Designing a minibinder for a CGNR zinc finger protein

The target, a zinc finger CGNR domain-containing protein from Actinomycetes: MDMVVGEPLAIDLINTVTSEGDLTTSAEMFQRWLTAEEGRLTRPDVPDLAAIRTLRGHVATAVASARRGAEPHAEALDALNSAMRAAPAYRSLAWDGGALTTSTRRVGDENARLLAELAEAACELLTNPSVTGIRSCEGPDCVLIFLPAHPRRRWCSPNLCGNRVRVSRYYQRHKES

The starting binder, 67 residues long: SSEAAMLRAMIRMLKRRRQMAEAEKKEAKKKSGSSSSAAREADELATMIFRLQLRIDKLQDRLRELQ

Predicted complex (target, then binder):
């Protein structure tokens, strides 16, 4: 099953469901996704997959509304806020062998911290003015979304969905003519 | 337009499929406390419902672009 990462974290979370499956169906598949996010996320020894799927649904609902400039459902906002409250972040100050440094830490167990990290990523996306620029992949069977850095980007993967759409349109025109 | 009419028909079909899957998931969840196969079915239906919602959203966006 293909894995698509490299968008903002909240979008990468939504994209854990593809036309081929769901990366949250097993801890092994989900751990591969966490690894692909290059250490940006807490990695629970035993991920709470049901809680992750629930949060993903709320993120997707909120993003769907926000990208159209519409008010998100209160339930989705409540779920995001609850996840962040369950594992609040704080700054930690330390002496690093010659300099003061700061880092961000979270209260809570590993699963609570992961859910809060994902909810925070959703907040960053939802409050970004570019949220209305989120596009759906134009591939006919593709469910992936993305935030284009370039306004003419039409596909989640130019080499995969872009090529597949061009070939499909060609055969449909010539098959029906 | 004929594209708008086609999109509306596809959206209606997908909404019916989502509604049916939601009913099936509700039934499977009733049994999931006593059956591991029912619990697995409920999870699979949840993923199907999520994917159907994404497809509906995509078609609704396209329909808005035509209007």
């Amino acid at each position: 099953m293909d894995m698509v990462v490299g968008e903002p974290l909240a979008i990468d979370l939504i994209n854990t469901v593809t036309s081929e499956g769901d990366l949250t169906t097993s801890a092994e598949m989900f751990q591969r996704w966490l690894t692909a996010e290059e250490g940006r996320l807490t990695r629970p020894d035993v991920p709470d997959l049901a809680a992750i799927r629930t949060l993903r649904g709320h993120v997707a609902t909120a993003v769907a509304s926000a990208r159209r400039g519409a008010e998100p459902h209160a339930e989705a906002l409540d779920a995001l806020n609850s996840a962040m409250r369950a594992a609040p972040a704080y700054r930690s100050l330390a002496w690093d062998g010659g300099a003061l440094t700061t880092s961000t830490r979270r209260v809570g167990d590993e699963n609570a911290r992961l859910l809060a990290e994902l909810a925070e990523a959703a907040c960053e996306l939802l409050t970004n003015p570019s949220v209305t620029g989120i596009r759906s992949c134009e591939g006919p069977d593709c469910v992936l979304i993305f935030l284009p850095a370039h306004p003419r980007r039409r596909w989640c993967s130019p080499n995969l969905c872009g090529n597949r759409v061009r070939v499909s349109r060609y055969y449909q025109r010539h098959k029906e003519s | 337009s004929s594209e708008a009419a086609m999109l509306r028909a596809m959206i209606r079909m997908l909404k019916r499929r989502r509604q049916m899957a939601e009913a099936e998931k509700k039934e499977a969840k009733k049994k999931s406390g006593s059956s591991s196969s029912a619990a697995r079915e409920a999870d699979e239906l949840a993923t199907m419902i999520f994917r159907l919602q994404l497809r509906i959203d995509k078609l609704q966006d396209r329909l808005r672009e035509l209007q």

The site combines helical target residues (I14, A50, R53, T54, R56, G57, A60, T61, A64, R67, R68) with loop residues (V17, T18, S19, D22, R135 to G139, C142, V143, I145). All structures here are computed, so read every effect on binding as a prediction, not a measurement.

Each trial changes the binder and is compared with the incumbent, the best design so far. The first incumbent is the starting binder, which the modeling cannot place reliably on the target.

Problem 1. F50W enlarges an aromatic side chain in the binder's second helix, where F50 has no established partners. Where does the variant stand against the incumbent?

Solution. Behind it in predicted binding. The variant cannot be placed reliably either, so contacts offer no explanation.

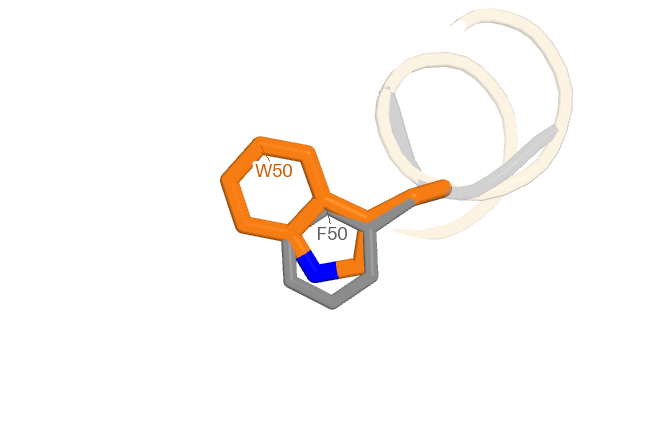
F50W, with the old binder overlaid on the new pose and no target residue near enough to draw; close-ups show old side chains in gray, new ones in orange and target residues in blue. Only one of the repeated predictions is pictured each time, with dashes for its possible hydrogen bonds; some don't hold up in repeat predictions, and the text doesn't count them.

Problem 2. L54V+R64E shortens a hydrophobic side chain and reverses a charge, both in the second helix and without known contacts. What is the predicted effect?

Solution. Decline. The pose remains uncertain, and neither change can be blamed alone.

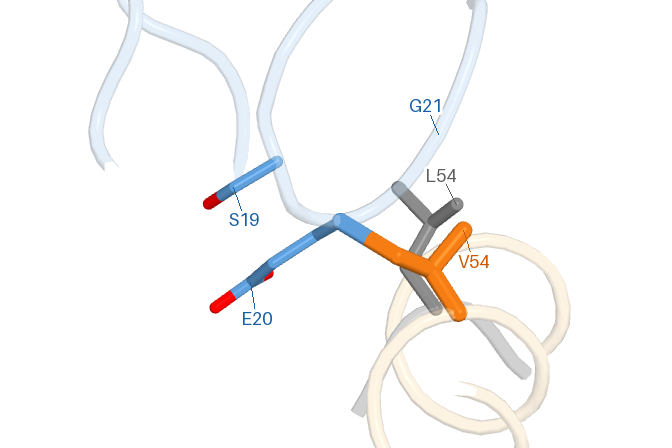
L54V near target S19, E20 and G21, with the old binder overlaid on the new pose.

Problem 3. D43M replaces a second-helix aspartate, whose partners are unknown, with flexible, nonpolar methionine. True or false: this favors binding.

Solution. False; it is predicted to disfavor binding. Losing the negative charge may matter, but there is no trustworthy pose to check.

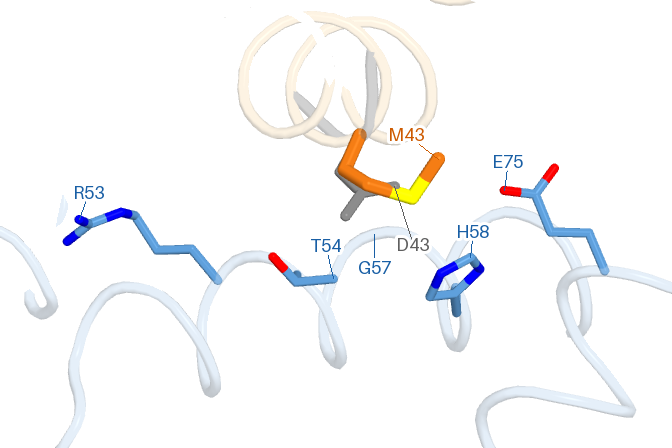
D43M near target R53, T54 and G57, with the old binder overlaid on the new pose.

Problem 4. D43N keeps the shape of that same aspartate but removes its charge. Would the binder hold on more firmly?

Solution. No, less firmly, by prediction. The pose is still unresolved, though this close substitution strengthens the suspicion that the charge is useful.

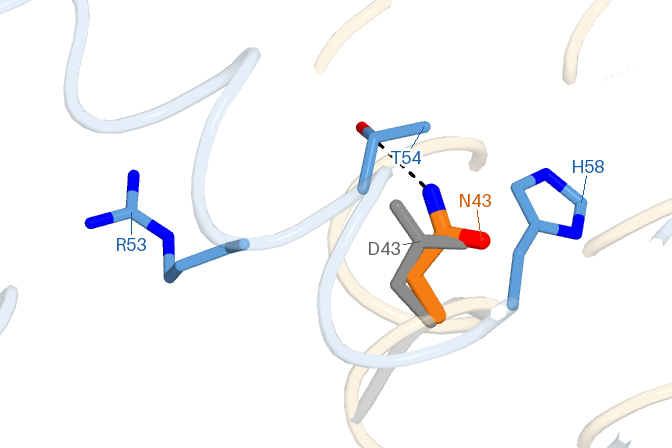
D43N near target R53, T54 and H58, with the old binder overlaid on the new pose.

Problem 5. D61Y puts an aromatic ring in place of an aspartate late in the second helix, again with no known contacts. What would you expect?

Solution. Expect weaker binding. No dependable pose emerges to separate the effect of lost charge from that of added bulk.

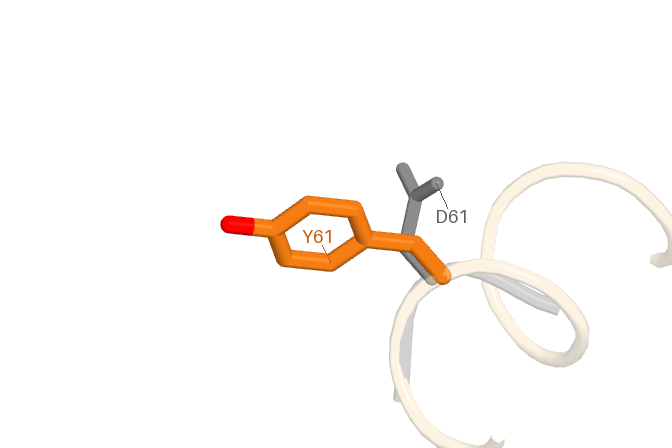
D61Y, with the old binder overlaid on the new pose and no target residue near enough to draw.

Problem 6. L54I moves the branch of the binder's leucine, still without assigned partners, closer to the backbone. Where does this variant stand?

Solution. Behind the incumbent in the prediction, and still unplaced. Isoleucine suits helices less well than leucine, which may contribute.

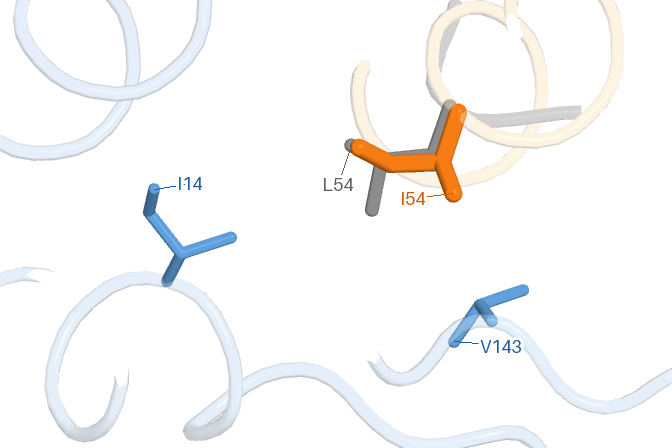
L54I with target I14 and V143.

Problem 7. A46V enlarges a second-helix alanine that has no established contacts. What is the predicted effect?

Solution. Improvement. The binder now adopts a credible pose, with V46 resting against target R53. Arginine has a hydrocarbon stem beneath its charged tip, and valine probably reaches it better than alanine can. A46V is carried forward.

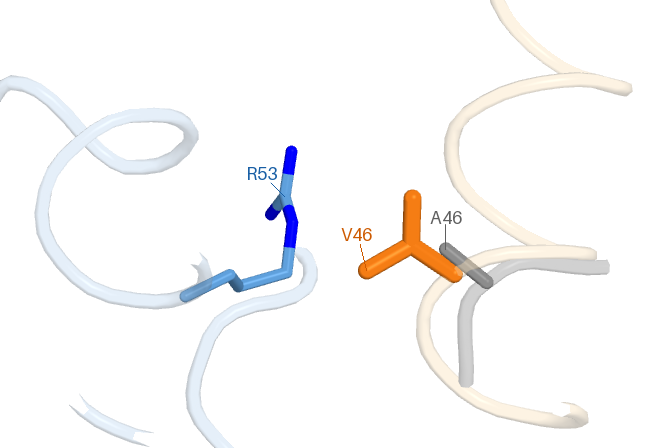
A46V with target R53.

Problem 8. D43Q swaps the binder's aspartate, which now forms a salt bridge with target R53, for a longer, neutral amide. True or false: this favors binding.

Solution. False; predicted binding is far worse, and the pose becomes unreliable. Glutamine can make hydrogen bonds but cannot balance arginine's charge. Methionine and asparagine share that limitation, so the negative charge is probably what counts.

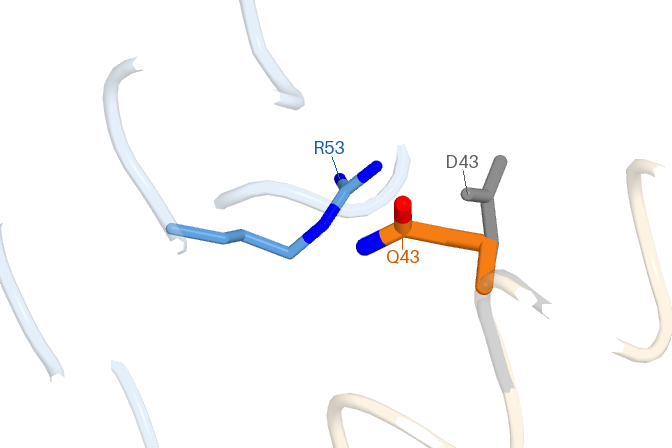
D43Q near target R53, with the variant overlaid on the earlier design's pose.

Problem 9. Q53I makes a polar position in the binder's second helix hydrophobic. Its glutamine has no consistent target partner. Would the binder hold on more firmly?

Solution. No, much less firmly in the model, and the pose is no longer dependable. Since glutamine had no lasting contact to lose, the contacts do not explain this.

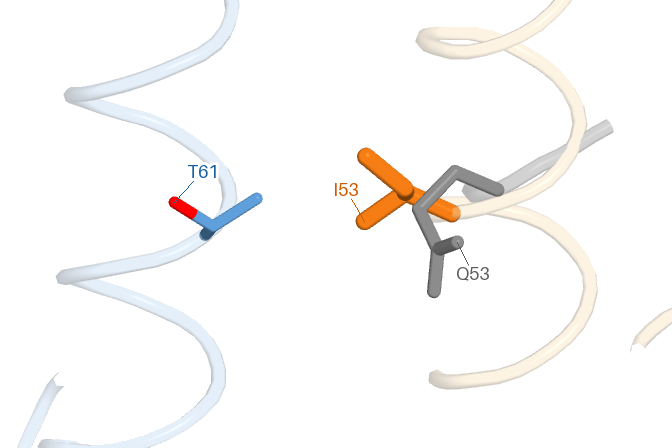
Q53I with target T61.

Problem 10. R55K keeps the positive charge of a binder residue that only grazes target V143. What would you expect?

Solution. Expect much weaker binding. The variant has no well-defined placement, an effect that so light a contact does not account for.

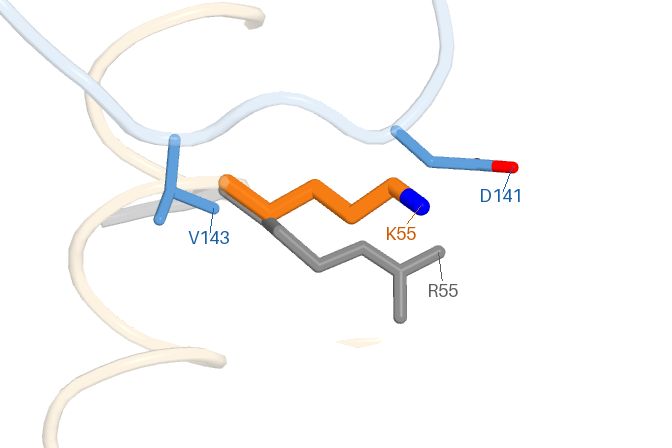
R55K near target D141 and V143, with the variant overlaid on the earlier design's pose.

Problem 11. F50T+R51Y changes neighboring binder residues. F50 lies against target I14, V17, R56, G57 and A60, while R51 contacts target V17 and hydrogen-bonds to the backbone of target T18. Where does the variant stand?

Solution. Far ahead of the incumbent in predicted binding. T50 only brushes target V17, G57 and A60, while Y51 packs against target V17, S19 and V143. Elsewhere, binder T47 gains a hydrogen bond to target R56, binder Q53 meets target A64, and binder L54 meets target I14.

A smaller residue at 50 may let the helix settle closer while the tyrosine ring covers the target's valines. The earlier setback with bulky tryptophan fits that reading, but neither change is tested alone. Both are carried forward.

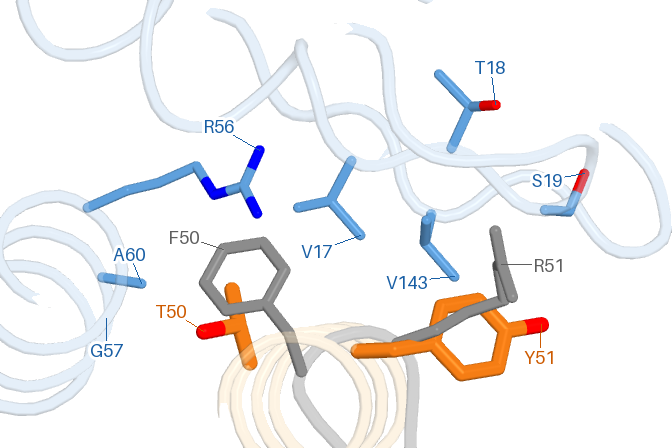
F50T+R51Y with target residues including V17, S19, G57, A60 and V143.

Problem 12. R64P puts proline near the end of the binder's second helix, replacing an arginine that sits close to the like-charged target R67. What is the predicted effect?

Solution. Decline, and a large one, with no reliable pose left. Proline lacks the backbone NH that a helix uses for hydrogen bonding, so distortion probably outweighs any relief from repulsion.

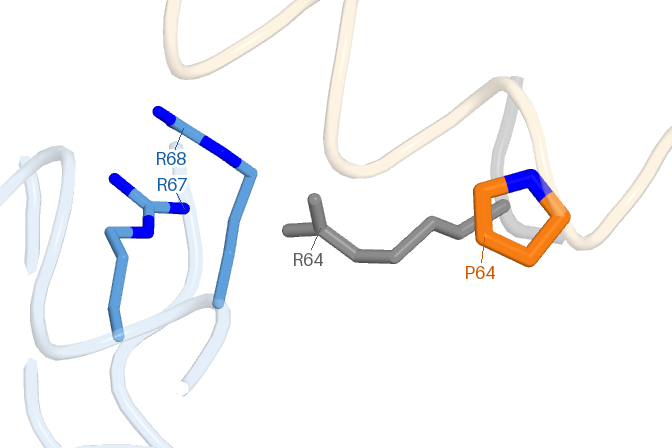
R64P near target R67 and R68, with the variant overlaid on the earlier design's pose.

Problem 13. Q53I is applied to the current incumbent, in which binder Q53 rests on target A64. True or false: this favors binding.

Solution. True, according to the prediction. I53 packs against target T61, whose methyl group offers a nonpolar partner. The same change did badly before F50T+R51Y, so that pair presumably positions the helix where isoleucine becomes useful. A substitution's value depends on its surroundings. Q53I is carried forward.

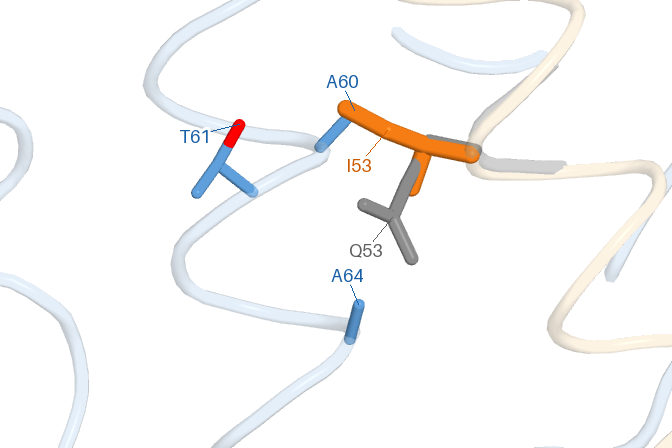
Q53I with target A60, T61 and A64.

Problem 14. I53S replaces the binder isoleucine lying against target T61 with small, polar serine. Would the binder hold on more firmly?

Solution. No, it is predicted to hold far less firmly, and its placement becomes uncertain. Serine is probably too short to fill the space that glutamine or isoleucine occupies in this arrangement.

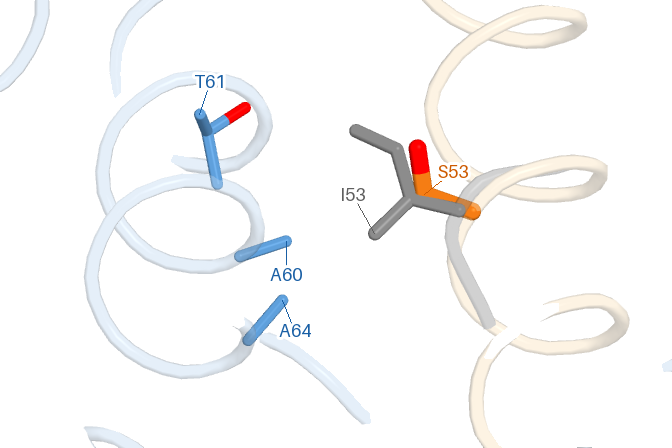
I53S near target A60, T61 and A64, with the variant overlaid on the earlier design's pose.

Problem 15. L54Y puts tyrosine in place of the binder leucine that packs among target I14, V17 and V143. What would you expect?

Solution. Expect much weaker binding. No convincing pose survives. The rigid ring and its hydroxyl probably fit this hydrophobic patch poorly. Isoleucine also fell short in the starting binder, suggesting that leucine's shape matters as well as its nonpolar character.

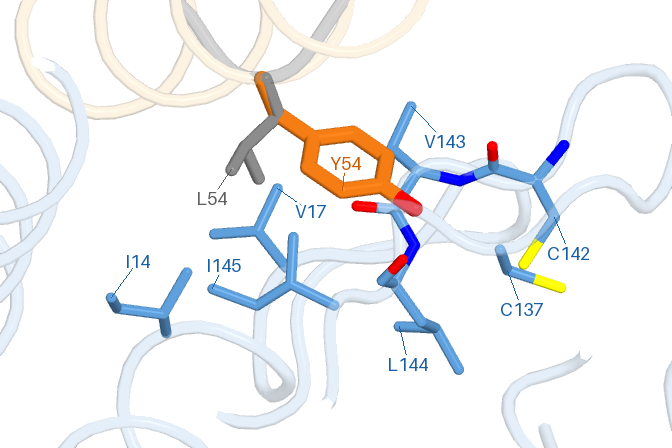
L54Y near target residues including I14, V17 and V143, with the variant overlaid on the earlier design's pose.

Problem 16. K58L replaces a binder lysine that lies against target S136 and hydrogen-bonds to the backbone of target C137, G139 and C142. Where does the variant stand?

Solution. Far behind the incumbent in predicted binding, with the pose in doubt. Lysine's long chain can deliver a positive amino group to the loop's backbone oxygens. Leucine's side chain donates no hydrogen bonds, so it probably removes an anchor.

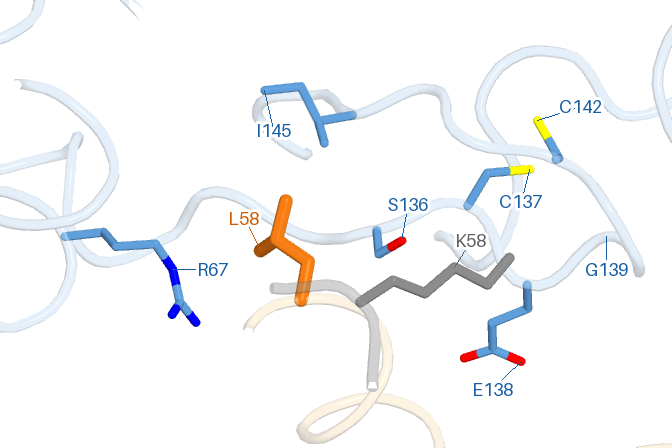
K58L with target residues including S136, C137, G139 and C142.

Problem 17. Q60D puts a negative charge where the binder's glutamine only skims target R68. What is the predicted effect?

Solution. Improvement. D60 forms a salt bridge with target R68, and the neighboring contacts rearrange. Binder D61 also pairs with that arginine, while binder D57 trades its salt bridge to it for a backbone hydrogen bond. Binder R64 leaves target R67 and packs against target R68, still near a like charge, and binder Y51 loses contact with target S19. Better charge matching around target R68 is the likely benefit. Q60D is kept.

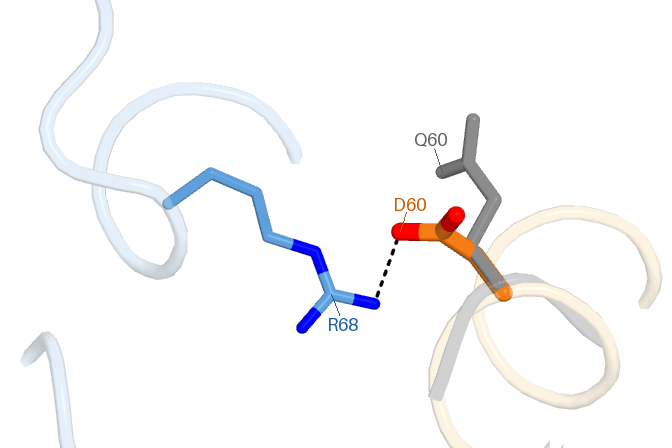
Q60D with target R68.

The best design overall carries A46V+F50T+R51Y+Q53I+Q60D. Its predicted binding is far better than that of the start, and its interface is modeled with confidence.

Its sequence: SSEAAMLRAMIRMLKRRRQMAEAEKKEAKKKSGSSSSAAREADELVTMITYLILRIDKLDDRLRELQ

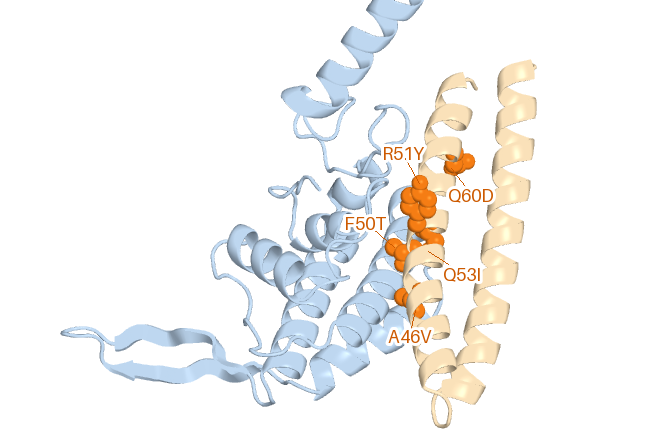
The final complex, with the target in pale blue, the binder in pale orange and side chains that differ from the start as orange spheres.

For this target, the predictions favor one helix with a largely hydrophobic middle and acidic residues toward either end. In the middle, binder L54 covers target I14, V17 and V143, and binder Y51 joins it on the valines. A small residue at 50 and an aromatic one at 51 are supported as a pair. With that pair present, isoleucine at 53 is favored against target T61.

At one end, the models favor aspartate at binder 43 and valine at 46, both engaging target R53, while binder T47 hydrogen-bonds to target D22 and R56. At the other, binder D57 pairs with target R67, D60 with target R68, and D61 with both. Lysine at binder 58 appears to anchor the helix to the backbone of the target loop from C137 to C142. Like charges remain between binder R64 and target R68, and between binder E65 and target E138, but no trial shows that removing them helps.

The predictions argue against neutralizing binder D43, putting tryptophan at 50, shrinking 53 to serine, replacing L54 or K58, and placing tyrosine at 61 or proline at 64. They also favor keeping binder R55, although its contacts do not reveal why.